Fitting a minibinder to a putative snRNP Sm-like protein

The surface this binder covered on its target, a putative snRNP Sm-like protein from Nitrososphaerota, centered on the edge of a beta strand. Around that strand lay a hydrophobic patch, supplied partly by a helix, and a more polar stretch of strand and loop. All structures and binding outcomes described here came from computation, not measurement.

Target sequence: MSENFSMLFLKCINKKITLRMNNGKTINGMLVEYDEFMNMTLNDAREESNENFKNLGNTLIRGSSITAIVLPDEN

Starting minibinder, 75 residues: QEYPPLYLKRDKNGLPYIVDENGNVVAIYLPNFKEYLKKELKKAGEFSDKEIREAAEKFLDKEARELQLRRARKQ

A model of the two together, with the target as the first chain:
């Protein structure tokens, strides 16, 4: 990770984050931990595709599977 | 206006990201996003490098608008 995303993700700790995945699905959950490779541990994670929801619980998302990250809007 | 605008920008490595009118980062796109988009375009047919770039820009513009509308709905 050559950019300073660490400061950005530090602000997201314990907040709901949304990840777009390389399989076209979306996962949202509370960000608990991340590393320099953008591996992310989420609590209460849910996978969404259209109208379907799948609870993933506490899960590790590999950075290589993430295509986009939507940051929390605190309002 | 009705909904606060979102703006598409690119970092020094050419990676797209979306900001609000105050400069706060709303979404970031990672390097494997291009590979994901290429896979989706291949399902629809063959595309030149120029066509892939144009499709990526249109997709990102739609993403920014979708995020703008979603944020307005949640307030």

The binder's third strand paired with the target's edge, with backbone hydrogen bonds from V26 to target L71 and from I28 to target I69. L30, in the following loop, added another to target T67. The binder's first helix lay over target N22 and T67, and its second formed salt bridges with target R20 and D73.

A script chose the swaps, all of them in the binder. Each variant was built on and compared with the best design so far, called the template.

The first variant combined I28Y, N32D and E57Q, for a large predicted loss. It had no reliable bound pose. In the template, I28 rested against target F5, F9 and I69, N32 hydrogen bonded to the backbone of target S64 and I66, and E57 had no steady contact. A bulky phenol in the hydrophobic patch or a negative charge near backbone carbonyls could have been responsible.

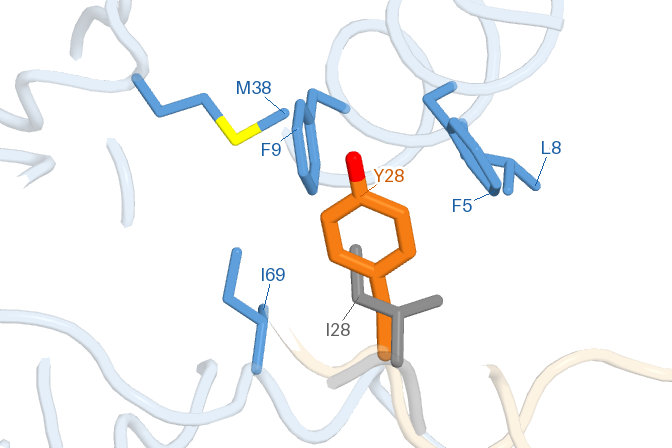
I28Y, with the old side chain in gray, the new one in orange, and target F5, L8, F9, M38 and I69 in blue. The close-ups each come from a single predicted structure, whose polar contacts are dashed; some don't hold up in repeat predictions, and the text doesn't count them.

With I28L and Y36I, predicted affinity decreased sharply, and the binder again could not be placed with confidence. Leucine has the same size as isoleucine but branches farther from the backbone and favors strands less. The other swap removed a ring that had lain against target N22, G24 and T67. Either could have mattered.

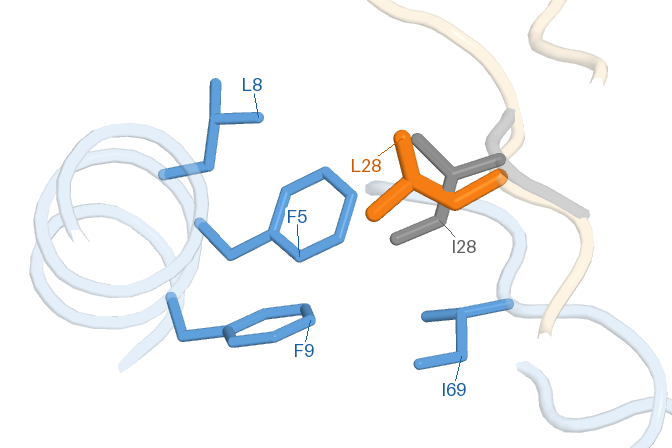
I28L beside target F5, L8, F9 and I69.

A27I with I28F was expected to be a much weaker binder. Yet both side chains touched more of the target: I27 reached target A68 as well as V70, and F28 added target L8 and L71 while keeping its backbone hydrogen bond. These contacts did not explain the loss, although crowding along the paired strands was one possibility.

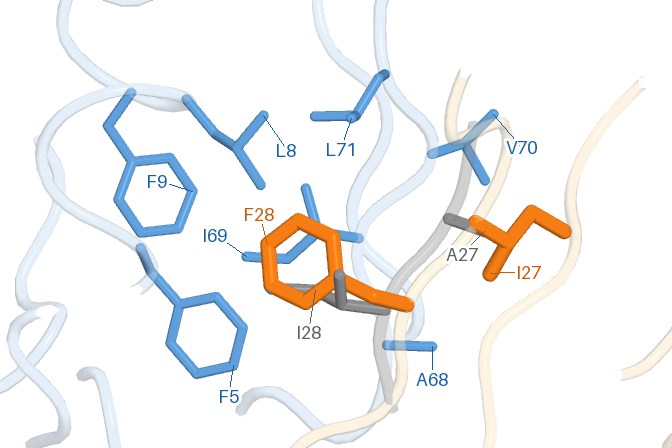
I28F and A27I among target F5, L8, F9, A68, I69, V70 and L71.

Pairing N32E with R71E brought a large predicted loss and no dependable pose. Binder R71 had formed a salt bridge with target D73, so glutamate there would put like charges together. At position 32, a carboxylate could not donate hydrogen bonds to the target backbone as asparagine's amide could.

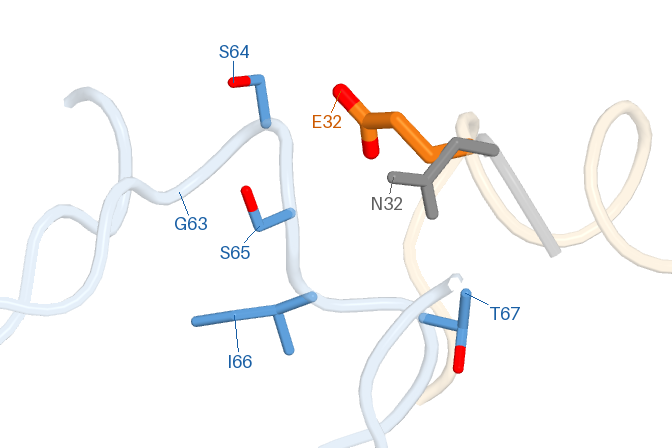
N32E next to target G63, S64, S65, I66 and T67.

Y36W and E63D together gave a predicted gain, and this variant became the template. W36 kept tyrosine's packing against target N22 and T67, gave up target G24, and gained a hydrogen bond to the backbone of N22. The shorter D63 preserved the salt bridge to target R20. An indole, offering both a broad face and an NH donor, plausibly suited this polar loop, though the two swaps were not separated.

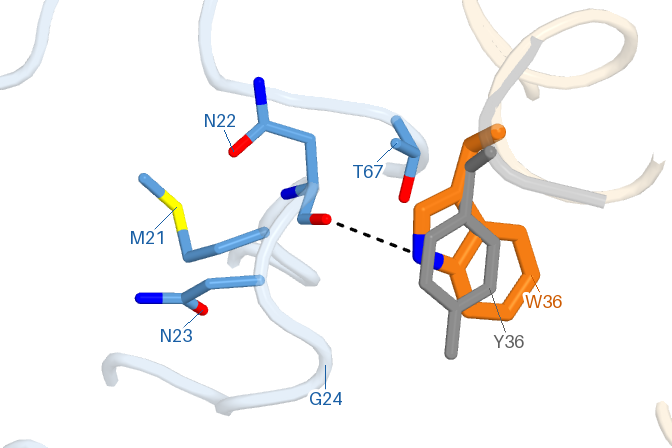
Y36W beside target M21, N22, N23, G24 and T67.

F33H and W36H were expected to reduce affinity. Binder residue 33 only grazed target T67 before and after, and H36 retained both tryptophan's hydrogen bond and its packing partners. The contacts offered no clear cause, but two smaller, more polar rings may have buried less hydrophobic surface.

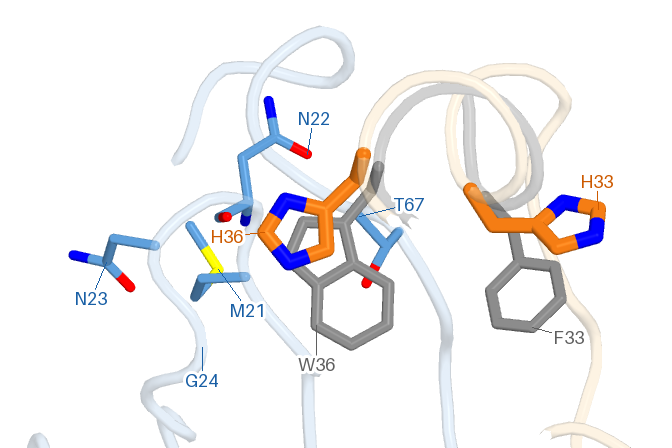
W36H and F33H near target N22, G24 and T67.

Predicted affinity fell steeply with K12A and L30K, and no convincing complex emerged. K12 had merely brushed target S2 and E3, whereas L30 had nestled among target M38, I66, T67 and I69. Placing a charged lysine in that largely nonpolar site seemed the likelier cause.

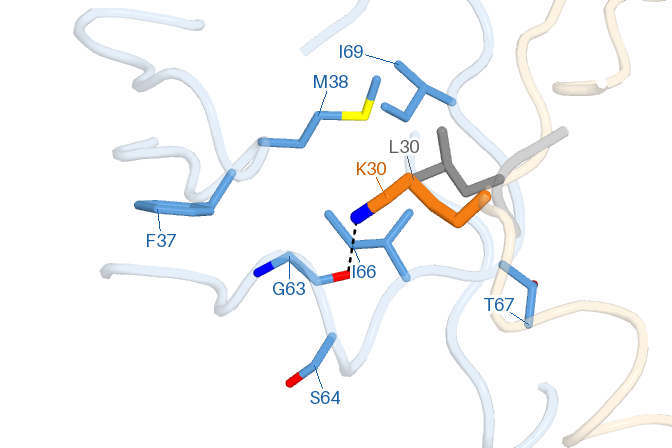
L30K with nearby target residues, including M38, I66, T67 and I69.

The variant carrying V25I and W36I was expected to be a far weaker binder. I25 touched target L8 and L71, just as valine had. I36 still met target N22 and T67 but lost the hydrogen bond to N22's backbone. Elsewhere, binder N32 picked up a hydrogen bond to target N22, and L30 lost contact with target I69. Removing the indole may have unsettled the neighboring packing.

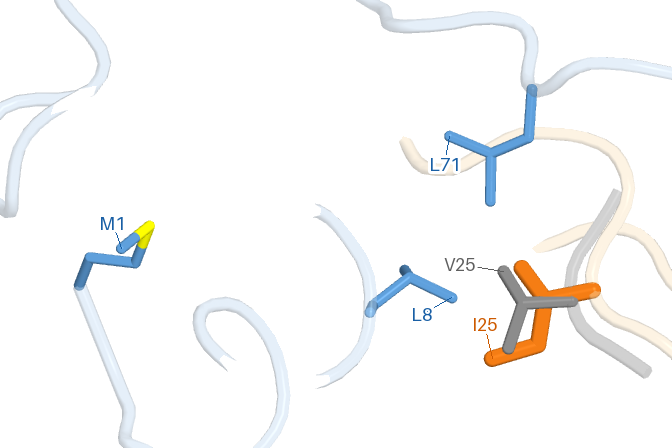
V25I beside target M1, L8 and L71.

Combining I28Y with W36I produced a large predicted loss and left the pose uncertain. The template's I28 had packed against target F5, L8, F9 and I69, while W36 had hydrogen bonded to target N22. Both swaps had already appeared in poorly performing variants, so their effects could not be told apart.

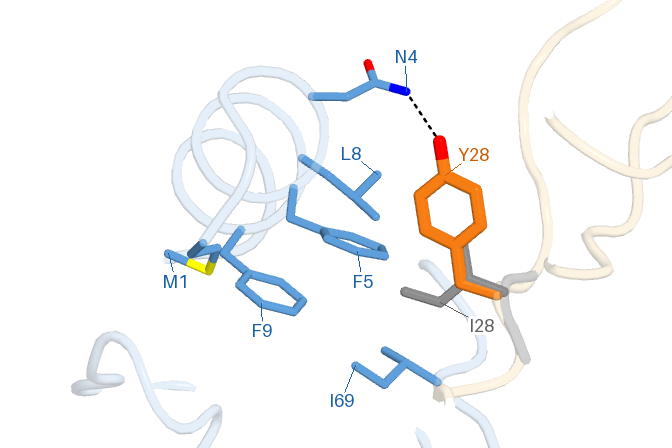
I28Y among target M1, N4, F5, L8, F9 and I69.

For D11I, Y29F and F33Y, predicted affinity decreased. Binder residue 11 still had no steady target contact, F29 stayed on target A68, and Y33 packed against target T67, which phenylalanine had only skimmed. The pose shifted, and binder Y17 met target F5. Nothing in these contacts clearly accounted for the decrease.

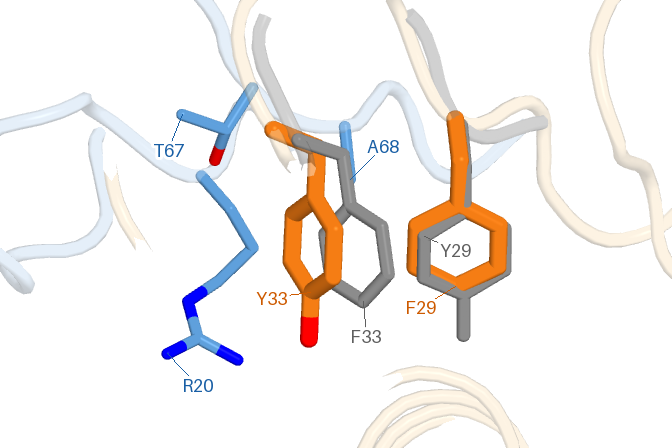
Y29F and F33Y near target R20, T67 and A68.

I28L and L30P were expected to reduce affinity greatly, and the binder found no trustworthy position. Proline lacks a backbone NH and restricts the chain's geometry, which could have broken the backbone hydrogen bond from residue 30 to target T67. It also has less reach than leucine toward target M38, and I28L may have added to the damage.

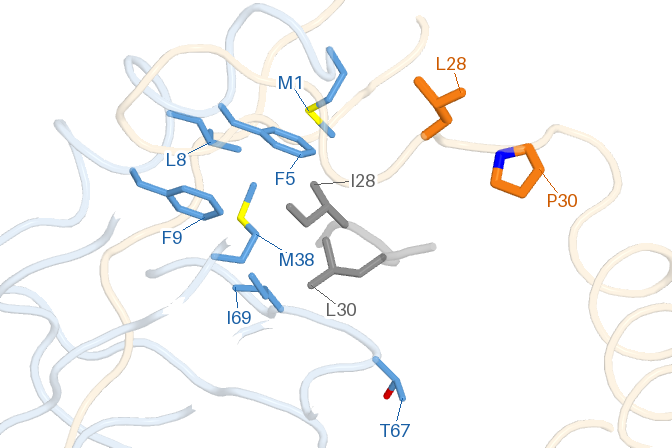
I28L and L30P, laid onto the earlier design's pose, near target F5, F9, M38, T67 and I69.

A large predicted loss followed Y17D and W36S. Binder residue 17 had no steady target contact in either form. S36 hydrogen bonded to target N22 but no longer reached T67, suggesting that a hydrogen bond alone could not replace the ring. Binder F59 gained contact with target R20, but V25 left target L8, N32 stopped packing against target T67, and R71 lost its salt bridge to target D73.

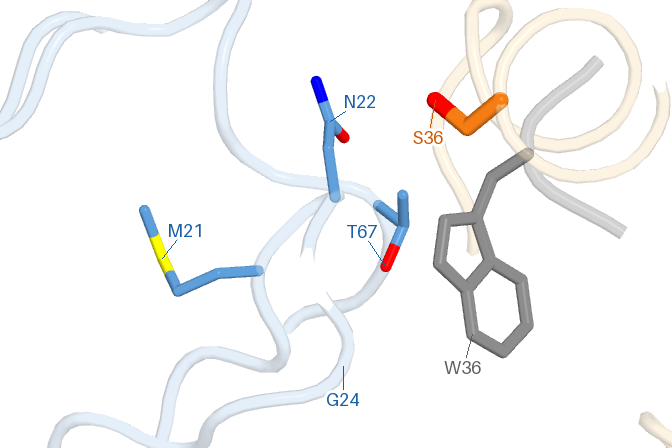
W36S beside target M21, N22, G24 and T67.

With N32A, K39R and E46D, predicted affinity increased, and all three entered the template. A32 gave up asparagine's hydrogen bonds to target S64 and I66 but stayed against target T67. R39 hydrogen bonded to the backbone of target N22, where lysine had made no steady contact, and residue 46 remained without a target partner. Binder L30's packing on target T67 and R71's salt bridge were lost. Arginine's long reach and multiple donors may have outweighed those losses, but no variant tested it alone.

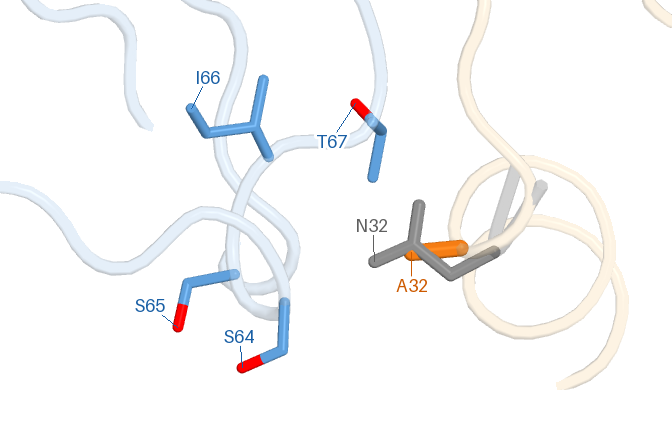
N32A next to target S64, S65, I66 and T67.

P4K and L6F were expected to enhance affinity and were carried into the template. Neither loop position contacted the target steadily, before or after. The new interaction lay elsewhere, a hydrogen bond from binder R71 to the backbone of target L71. Any benefit was presumably indirect, perhaps through the binder's own fold.

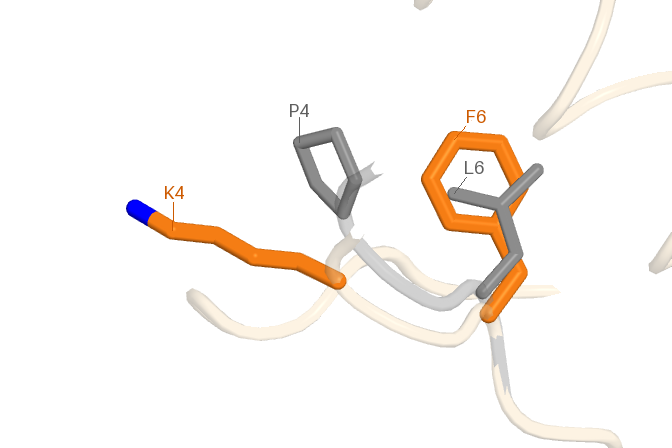
P4K and L6F, with no target residue close enough to be drawn.

Swapping in two phenylalanines, I28F and Y29F, led to a large predicted loss. F28 kept isoleucine's contacts and added target L71, while F29 remained on target A68 without tyrosine's hydroxyl. As with the earlier I28F variant, the contacts gave no explanation, and touching more residues did not mean a better predicted fit.

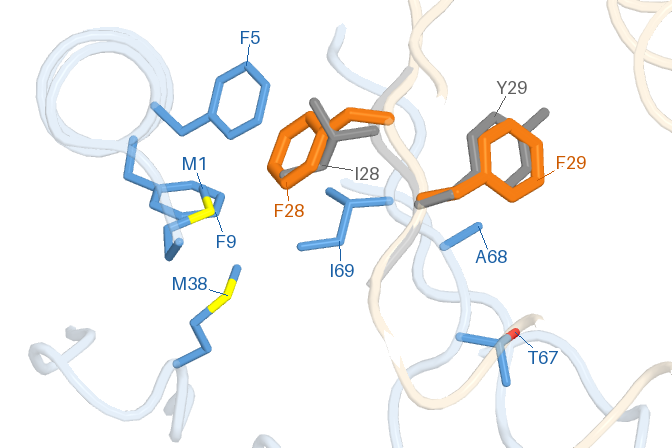
I28F and Y29F near target F5, F9, M38, A68 and I69.

The combination of I28V, D63E and K74A was expected to be a much weaker binder, with no well-defined pose. It shortened the side chain facing target F5 and F9, lengthened the acid paired with target R20, and removed a lysine that had lightly touched target D73. Glutamate had formed that salt bridge in the starting design, so the cause was unclear.

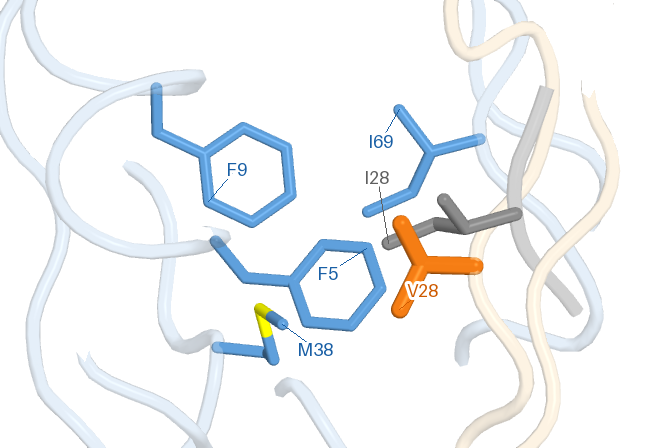
I28V beside target F5, F9, M38 and I69.

I28V with K34Y and R70E left predicted affinity about the same, and the template stayed. V28 lost target F9 but held on to target F5 and I69, backbone hydrogen bond included. Neither helix position made steady target contact. Valine, beta-branched like isoleucine, appeared tolerable here, which argued against blaming it alone for the previous result.

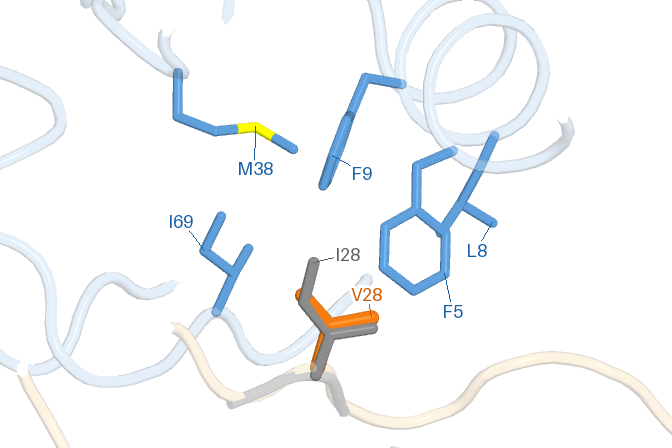
I28V among target F5, L8, F9, M38 and I69.

I28V with L37F made no appreciable difference to predicted affinity and was not carried forward. V28 again kept target F5 and I69 while losing F9, and binder residue 37 had no steady target contact. The repeat suggested that reaching F9 was dispensable.

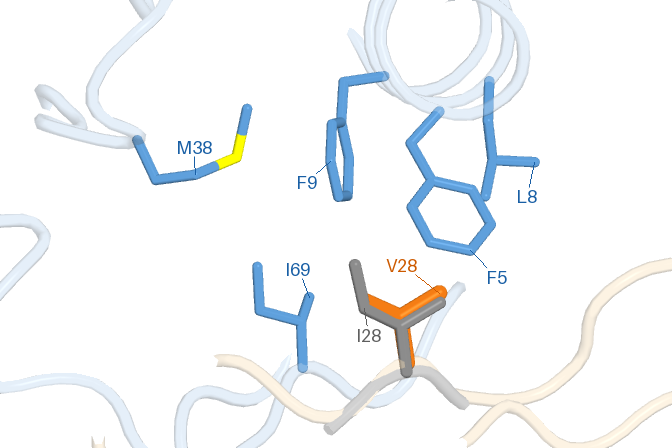
I28V facing target F5, L8, F9, M38 and I69.

V26I, I28Y and L67Y gave a large decrease in predicted affinity. I26 kept the backbone hydrogen bond to target L71, and Y67 still lay on target V70. Y28 retained its backbone bond but packed only against target F5, losing F9 and I69. The pose shifted, and binder R71 lost its hydrogen bond to target L71. Tyrosine may have been too bulky for isoleucine's site.

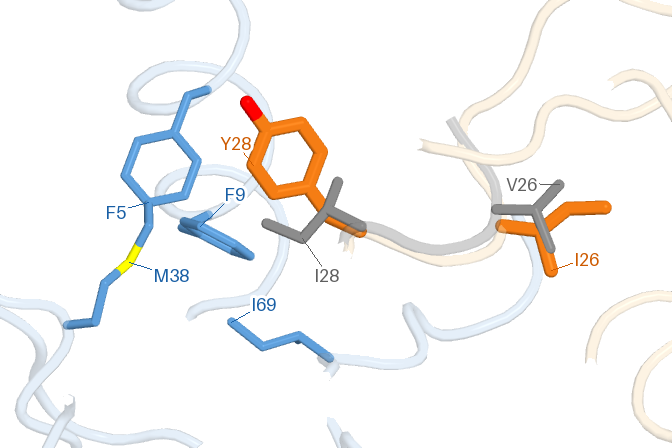
I28Y and V26I near target F5, F9, M38 and I69.

The best design overall was the template carrying P4K, L6F, N32A, Y36W, K39R, E46D and E63D. It had a confidently modelled interface and was expected to be a much stronger binder than the starting design.

Final sequence: QEYKPFYLKRDKNGLPYIVDENGNVVAIYLPAFKEWLKRELKKAGDFSDKEIREAAEKFLDKDARELQLRRARKQ

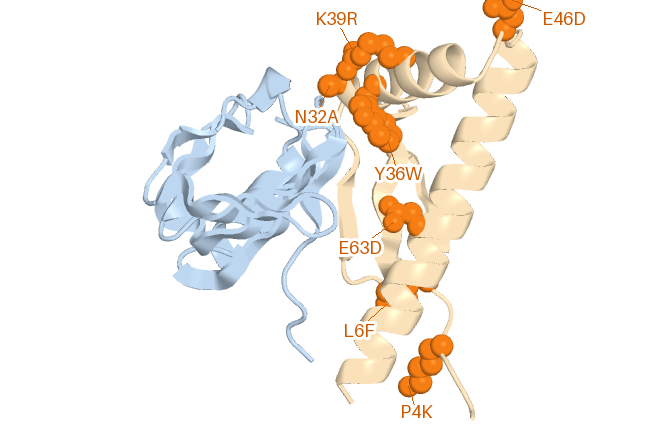
The final complex, with the target in pale blue, the binder in pale orange, and side chains that differ from the start as orange spheres.

Against this target, the predictions favored a binder that paired its backbone at positions 26, 28 and 30 with target L71, I69 and T67. Position 28 did best with a compact, beta-branched hydrophobic side chain: isoleucine, or in some combinations valine. Leucine at 30 covered target M38, I66 and I69, while binder V25, A27, Y29 and L67 added packing along the target strand. Around target N22, the favored arrangement was tryptophan at 36, arginine at 39 and a small, neutral alanine at 32. In the final model, W36 supplied packing and R39 the hydrogen bond. Aspartate at 63 faced target R20, and arginine at 71 sat by target L71 and D73.

The predictions disfavored variants with aromatics or leucine at binder position 28, lysine or proline at 30, acids at 32 or 71, and histidine, isoleucine or serine at 36. Because every variant carried several swaps, these preferences were inferences, best supported at the repeatedly tested positions: compact and beta-branched at 28, large and aromatic at 36.